# An antibody Fv against a Tropheryma whipplei Fe-S metabolism associated domain-containing protein

Target, the Fe-S metabolism associated domain-containing protein: MTSALEKIRDDFIAIPEGERLNLLLYFSDSLPPLPDHASSLVNREVPECQSPLSFLLEVKENRVYIWAYAPKEAPTTRGFASIVVQGIYGETVENALGVPSDFPLTLGLTRLVSPLRLRGMSAFIARVKAML

Starting Fv, with each chain numbered sequentially: VH: EVQLVESGGGLVQPGGSLRLSCAASEFTFSLALFSWVRQAPGKGLEWVSVIDRMEYPKYADSVKGRFTISRDSSKNTLYLQMNSLRAEDTAVYYCARQELPSGMDYWGQGTLVTVSS VL: DIQMTQPPSPLFASVGDRVTITCRASQSVLKFLAWYQQKPGKAPKLLIYKASSLQSGVPSRFSGSGSETEFTLTISSLQPDDFATYYCQQYRGRRFTFGQGTKVEIK

This is the structural model for those sequences.
């Protein structure tokens, strides 16, 4: 587990359930762009997601650097992608491997987001960890 | 407790350059955003720039193309390179930290930049 | 950019008054709004974040409300320490803007 992802989980749980989608939209608006050197990295798709999601990843000096793309028309997917990317970026390989693949289920969104979409986000994390 | 200390302010002529630094004492770089916020004498607060842990910067339109924010994670230090300075850039410059999704909860004491011929 | 508008300064008040400061955004900022207090010669101090969340160490007489484009900072019973300038600031996304500030002065 990373300290950034623990903080994000705690923030979601600390607010009323009816406001959690607004926090997810905040992360959607904050998804960082792909890096300038994106063409030198292998683009990896997450086909388990119902909306388009792809990511780029590199490991340097035992640290994970990750970026994601999701279209603006899919704000929920973008929000989850933003959480995962910002929560793992610059973390050690060991800490990133320590992230449970079911982390998306811990955000208190099970009544607000379909199980299929949450499983797609769990698959995203699993694919990230498989590259480490 | 997080401490932020700005340095590098001073007097500079219009068209000149300065580099501001902000040293952070003891905090993790988890979800922190670091901003420069300025305040001209007798005026209100104006956001200048922000950078995140992925080093993705944003700038106010008034400084875009002239100022560059950067950070050195190994030194826990934030920088603002200010080029093509104008009289209207005269202000106290604060660095500030916020941990998403909170506001700016830690501020330095500011460093004065005076742009005058 | 999103414009943030506060009432004109100064706002005159007496100790014990209920003081209300409004802040209007030119477009929705959802709940990503903060309130800061600043005294002369000092850095700003965070009071409220996410429109209504009280920052640790801030007295409970301060409260925030609102969403989208209309926000309010309330001081339920003004104390001598509360004479200061108050700024709202939106932080939806990564391009932030402050209101021009509202100075609370003794009546």
């Amino acid at each position: 587990m990373t300290s950034a992802l623990e903080k994000i989980r705690d923030d979601f749980i600390a607010i009323p359930e009816g406001e959690r989608l607004n926090l997810l939209l905040y992360f959607s608006d904050s998804l960082p762009p792909l890096p300038d050197h994106a063409s030198s990295l292998v683009n990896r798709e997450v086909p388990e997601c119902q909306s388009p999601l792809s990511f780029l990843l590199e490991v340097k000096e035992n640290r994970v650097y990750i970026w994601a793309y999701a279209p603006k028309e899919a704000p929920t997917t973008r929000g989850f992608a933003s959480i995962v990317v910002q929560g793992i970026y610059g973390e050690t390989v060991e800490n990133a491997l320590g992230v449970p693949s079911d982390f998306p289920l811990t955000l208190g969104l099970t009544r607000l987001v379909s199980p299929l979409r949450l499983r797609g986000m769990s698959a995203f994390i699993a694919r990230v960890k498989a590259m480490l | 407790e997080v401490q932020l200390v700005e340095s590098g302010g001073g007097l500079v002529q219009p068209g000149g350059s300065l580099r501001l630094s902000c040293a952070a004492s003891e905090f993790t770089f988890s979800l922190a955003l670091f901003s420069w916020v300025r305040q001209a004498p007798g005026k209100g607060l104006e956001w200048v720039s922000v950078i995140d842990r992925m080093e993705y910067p944003k700038y106010a339109d008034s400084v875009k193309g002239r100022f560059t924010i950067s950070r050195d994670s190994s030194k826990n230090t934030l920088y603002l390179q200010m080029n093509s300075l104008r009289a209207e850039d005269t202000a106290v410059y604060y660095c500030a930290r916020q941990e998403l999704p909170s506001g700016m909860d830690y501020w330095g004491q500011g460093t004065l930049v005076t742009v005058s011929s | 950019d999103i414009q943030m508008t506060q009432p004109p300064s100064p706002l005159f008040a007496s100790v014990g008054d209920r003081v209300t400061i409004t802040c209007r955004a030119s477009q929705s900022v959802l709940k990503f709004l903060a309130w800061y207090q600043q005294k002369p010669g000092k850095a700003p101090k965070l009071l409220i974040y996410k429109a209504s969340s009280l920052q640790s160490g801030v007295p409970s007489r301060f409260s925030g409300s609102g969403s989208e484009t209309e926000f309010t900072l309330t001081i339920s019973s003004l104390q001598p320490d509360d004479f200061a300038t108050y700024y709202c600031q939106q932080y939806r996304g990564r391009r932030f803007t402050f209101g021009q500030g509202t100075k609370v002065e003794i009546k």

None of these antibodies was made or tested, and all structures and effects on binding are predictions.

## CDR-L1 and the heavy loops H1 and H3

The first mutant combined heavy L33T and light F32W. Heavy L33 had no stable contact with the target, while light F32 lay against target helix residues N22, L23 and Y26. The pair was computed to be favorable, and the mutant became the template for further changes. The tryptophan kept N22 and L23 but not Y26. Heavy M54 gained target Q86, and heavy P101 lost target D11 and L23. The larger ring may have suited the helix surface, but neither change was tried alone.

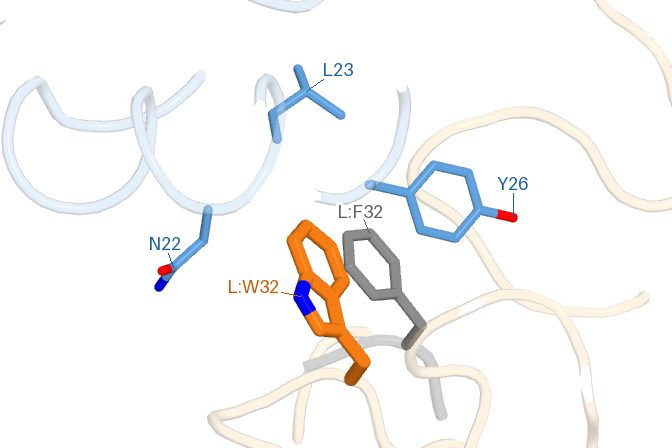
Light F32W beside target N22, L23 and Y26, with the old side chain gray, the new one orange and target residues blue. In every panel, a dashed line is a polar contact in that particular model; some don't hold up in repeat predictions, and the text doesn't count them.

Heavy L100V shortened a CDR-H3 residue that touched target Y26 and F27 and made a backbone hydrogen bond to target K7. This change was computed to be favorable and joined the template. Valine retained only Y26, while neighboring heavy P101 regained target D11. A compact, beta-branched side chain may have seated the loop better despite reaching less of the target.

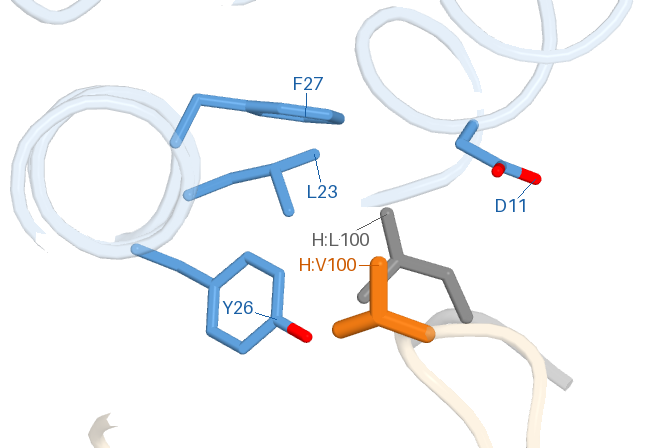
Heavy L100V with target D11, L23, Y26 and F27.

Next came heavy F29Y with light K31I. Heavy F29 only grazed target S3, and light K31 formed a salt bridge with target E19. Computed to be favorable together, both changes were carried forward. The tyrosine had no lasting contact, but the isoleucine rested against target E19 and N22. Light L30 also picked up target L25, and light R94 a hydrogen bond to target Q86. Closer packing along CDR-L1 may have outweighed the lost salt bridge, though the tyrosine could have contributed indirectly.

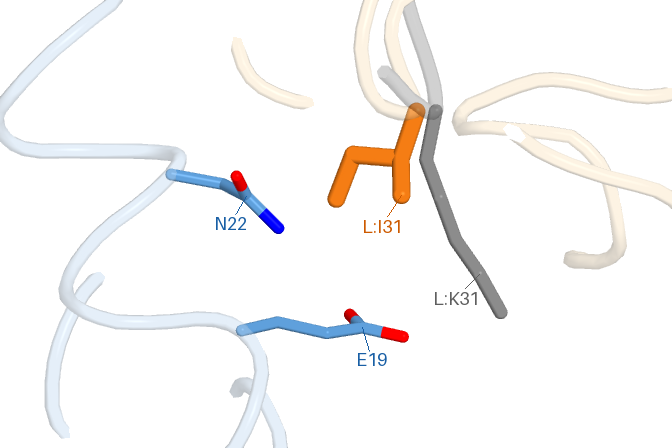
Light K31I beside target E19 and N22.

Heavy Y29E and heavy P101N replaced a tyrosine that stayed off the target and the proline that met target D11. The result was computed to be unfavorable, so the template stood. The glutamate found no partner, and the asparagine touched target L23 instead of D11. Heavy V100 gained target F27, while light I31 lost target E19. Proline restricts the backbone, so its removal may have loosened CDR-H3.

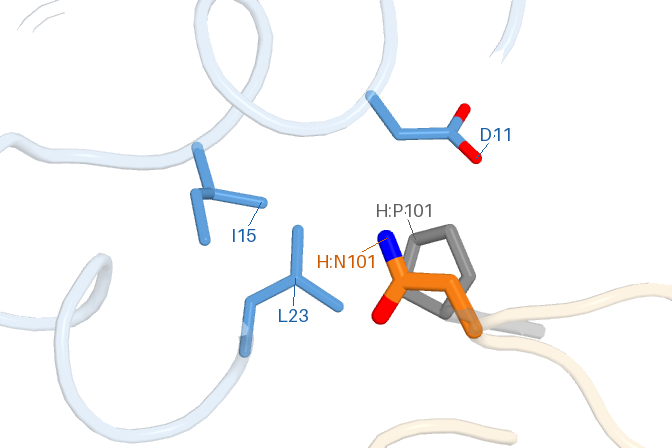
Heavy P101N with target D11, I15 and L23.

## The light-chain loops and neighboring CDR-H3

Light L30T was paired with light K50Y. The leucine had touched target L25, and the CDR-L2 lysine had lain against target I15 while forming a salt bridge with target E19. This mutant was computed to be strongly unfavorable and was dropped. The threonine made no stable contact, and the tyrosine touched E19 without a charge to pair with it. Light I31 lost target N22, and light R94 its bond to target Q86. Lost charge pairing and lost hydrophobic packing were both plausible causes.

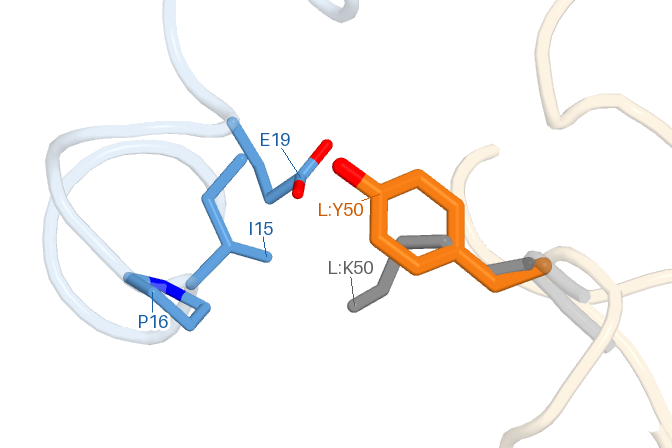
Light K50Y near target I15, P16 and E19.

Another mutant carried heavy D105P and light Y91T. The aspartate had no regular target contact, and the tyrosine only brushed target Y26. The effect was computed to be strongly unfavorable, and neither change was kept. Contacts at both sites stayed much the same, but heavy L31 lost target Q86, heavy P101 lost target D11, and light I31 lost target N22. One or both original residues may have supported the binding loops from within the antibody.

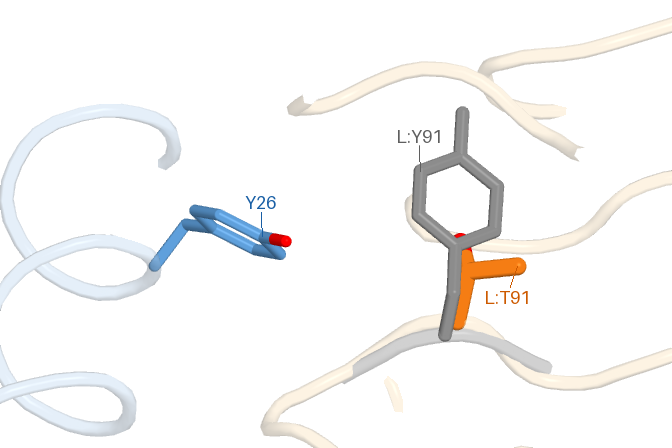
Light Y91T beside target Y26.

Light I31L exchanged the isoleucine lying against target E19 and N22 for its isomer. It was computed to be roughly neutral, and the template kept isoleucine. Leucine reached the same residues, suggesting that the exact branching mattered little here.

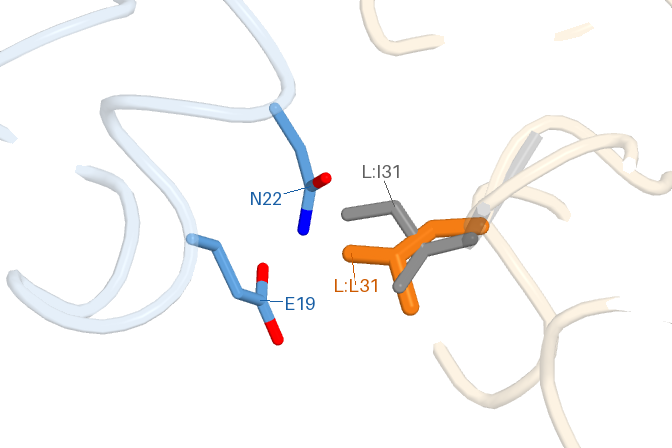
Light I31L with target E19 and N22.

Heavy P101V and light L30V altered the residues touching target D11 and L25, respectively. Together they were computed to be unfavorable and were set aside. Heavy V101 met target L23 instead, and light V30 met target N22. Although heavy V100 gained target F27, light I31 lost N22, light K50 its salt bridge, and light R94 its bond to target Q86. Either change could have disturbed the seating of the light chain.

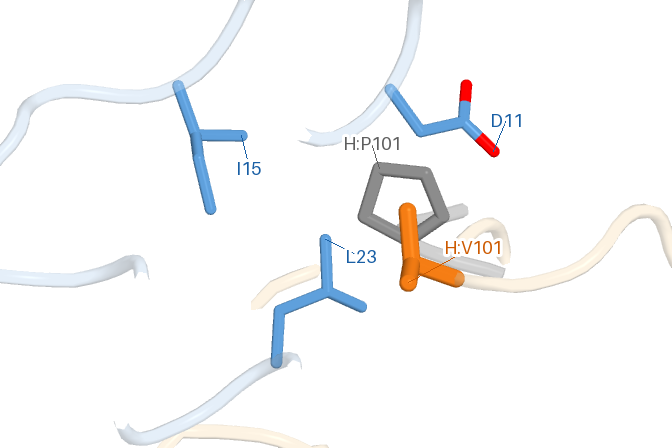
Heavy P101V near target D11, I15 and L23.

## CDR-H2 and the adjacent heavy loops

Heavy M54Y came with heavy V100I. The methionine sat among target P32, W67, V85, Q86 and Y89, and the valine touched target Y26. The combination was computed to be unfavorable, leaving the template unchanged. The tyrosine kept most of that packing and formed hydrogen bonds to the backbone of target I66 and V85. The isoleucine kept Y26 and added a backbone bond to target K7. However, heavy R53 lost its bond to the target Q86 backbone, and light R94 left target S30. Extra bulk at either site may have displaced other contacts.

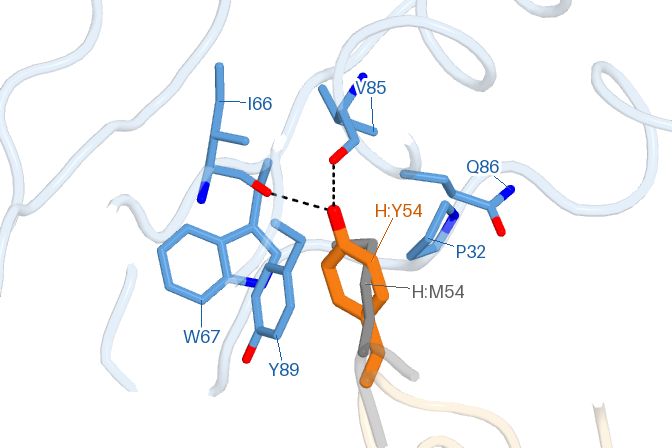
Heavy M54Y among target P32, I66, W67, V85, Q86 and Y89.

Heavy L31I and heavy Y56F followed. The leucine touched target A4, I8 and Q86, and the tyrosine lay on target P32 and P33. This pair was computed to make little difference and was not adopted. Isoleucine gave up Q86, while phenylalanine kept both prolines, suggesting that the tyrosine hydroxyl was dispensable.

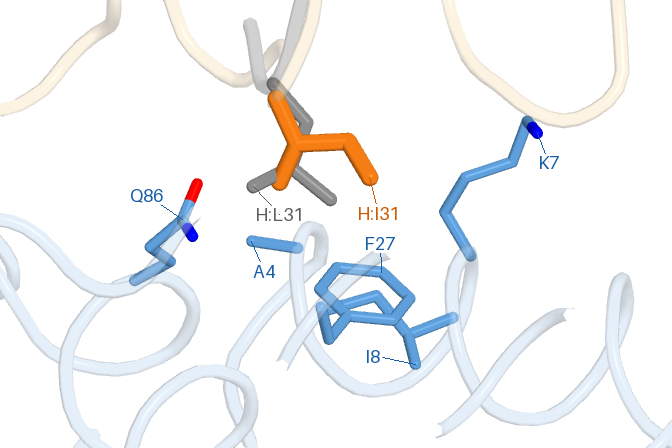
Heavy L31I with target A4, K7, I8, F27 and Q86.

## CDR-L2 and the interface rim

Light K50D reversed the charge of the lysine that contacted target I15 and paired with target E19. On its own, this change was computed to be strongly unfavorable and was discarded. Aspartate held no stable contact, and light I31 lost target N22. New CDR-H3 contacts with target K7, L23 and F27 did not compensate. The likely cause was loss of the salt bridge, perhaps with repulsion from E19, consistent with the earlier mutant carrying tyrosine here.

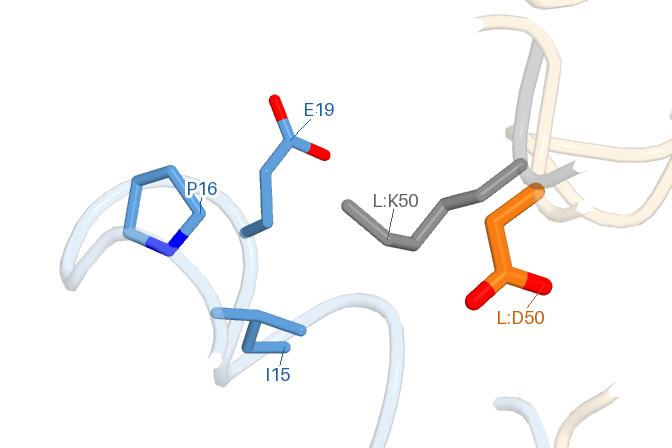
Light K50D near target I15, P16 and E19.

Heavy Y29D and light Y91F replaced two tyrosines, the first without a steady contact and the second just reaching target Y26. Because the pair was computed to be unfavorable, the template kept both. The aspartate grazed target K7, and the phenylalanine still brushed Y26. These faint contacts did not explain the result.

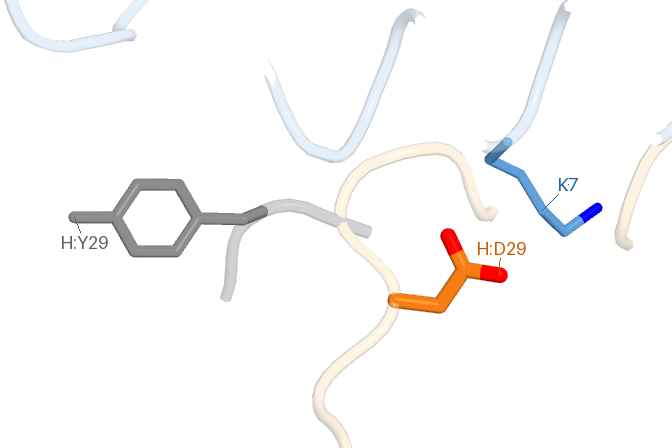
Heavy Y29D near target K7, with the old binder overlaid on the new pose.

## The CDR-H3 tip and CDR-H2

Heavy P101S changed only the proline resting on target D11. It was computed to be unfavorable and was not retained. Serine merely skimmed target L23 and Y26. Heavy V100 gained target F27, but light L30 lost target L25, light I31 lost target N22, and light K50 lost its salt bridge. Every mutant replacing this proline cost light-chain contacts, suggesting that its rigidity helped position the wider interface.

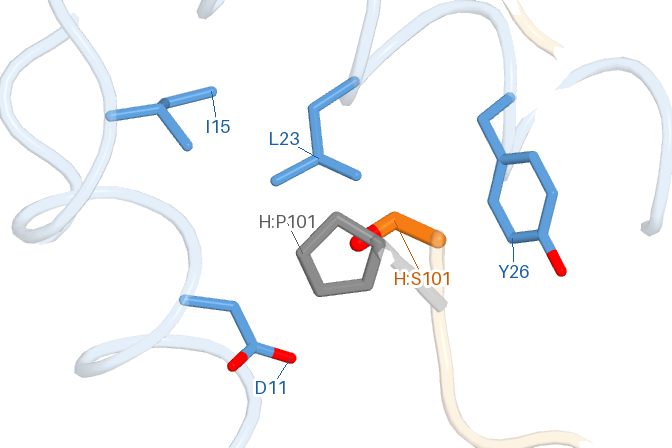
Heavy P101S with target D11, I15, L23 and Y26.

Heavy Y56D was combined with the reversion heavy V100L. The tyrosine had covered target P32 and P33, and the valine had touched target Y26. This mutant was computed to be unfavorable, and the template stayed. Aspartate still reached both prolines, and leucine kept Y26 while recovering target F27 and the backbone bond to target K7. Leucine had already fared worse than valine here, and a charge beside nonpolar proline rings may have added a cost.

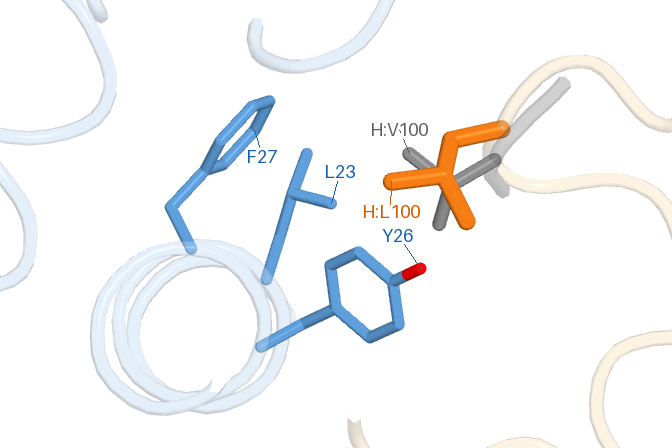
Heavy V100L beside target L23, Y26 and F27.

## The whole interface

The best design carried heavy F29Y, L33T and L100V with light K31I and F32W, and was computed to be far more favorable than the start.

Its sequence: VH: EVQLVESGGGLVQPGGSLRLSCAASEFTYSLATFSWVRQAPGKGLEWVSVIDRMEYPKYADSVKGRFTISRDSSKNTLYLQMNSLRAEDTAVYYCARQEVPSGMDYWGQGTLVTVSS VL: DIQMTQPPSPLFASVGDRVTITCRASQSVLIWLAWYQQKPGKAPKLLIYKASSLQSGVPSRFSGSGSETEFTLTISSLQPDDFATYYCQQYRGRRFTFGQGTKVEIK

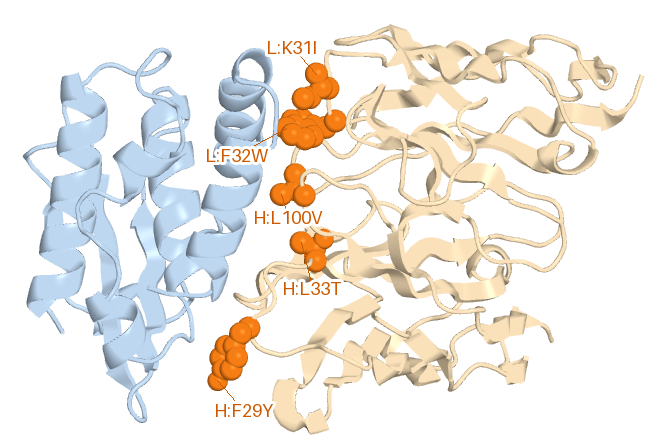
The final complex, with the target pale blue, the binder pale orange and side chains differing from the start as orange spheres.

On the heavy chain, the predictions favored a compact V100 against target Y26 and a rigid P101 against target D11. Heavy M54 occupied the largely hydrophobic patch around target W67 and Y89. Leucine or isoleucine served at heavy 31 near target A4 and I8, as did tyrosine or phenylalanine at heavy 56 over target P32 and P33.

On the light chain, they favored a positive K50 opposite target E19, with hydrophobic L30, isoleucine or leucine at 31, and aromatic W32 along the target helix from E19 to Y26. Heavy R53, light R92 and light R94 supplied polar contacts to target E91, D29 and Q86, respectively, but were never varied.

Single changes argued against an acid at light 50, serine at heavy 101 and leucine at heavy 100. Paired changes argued, less certainly, against acids at heavy 29 or 56, a bulky ring at heavy 54, proline at heavy 105, a shorter side chain at light 30, and replacing light Y91.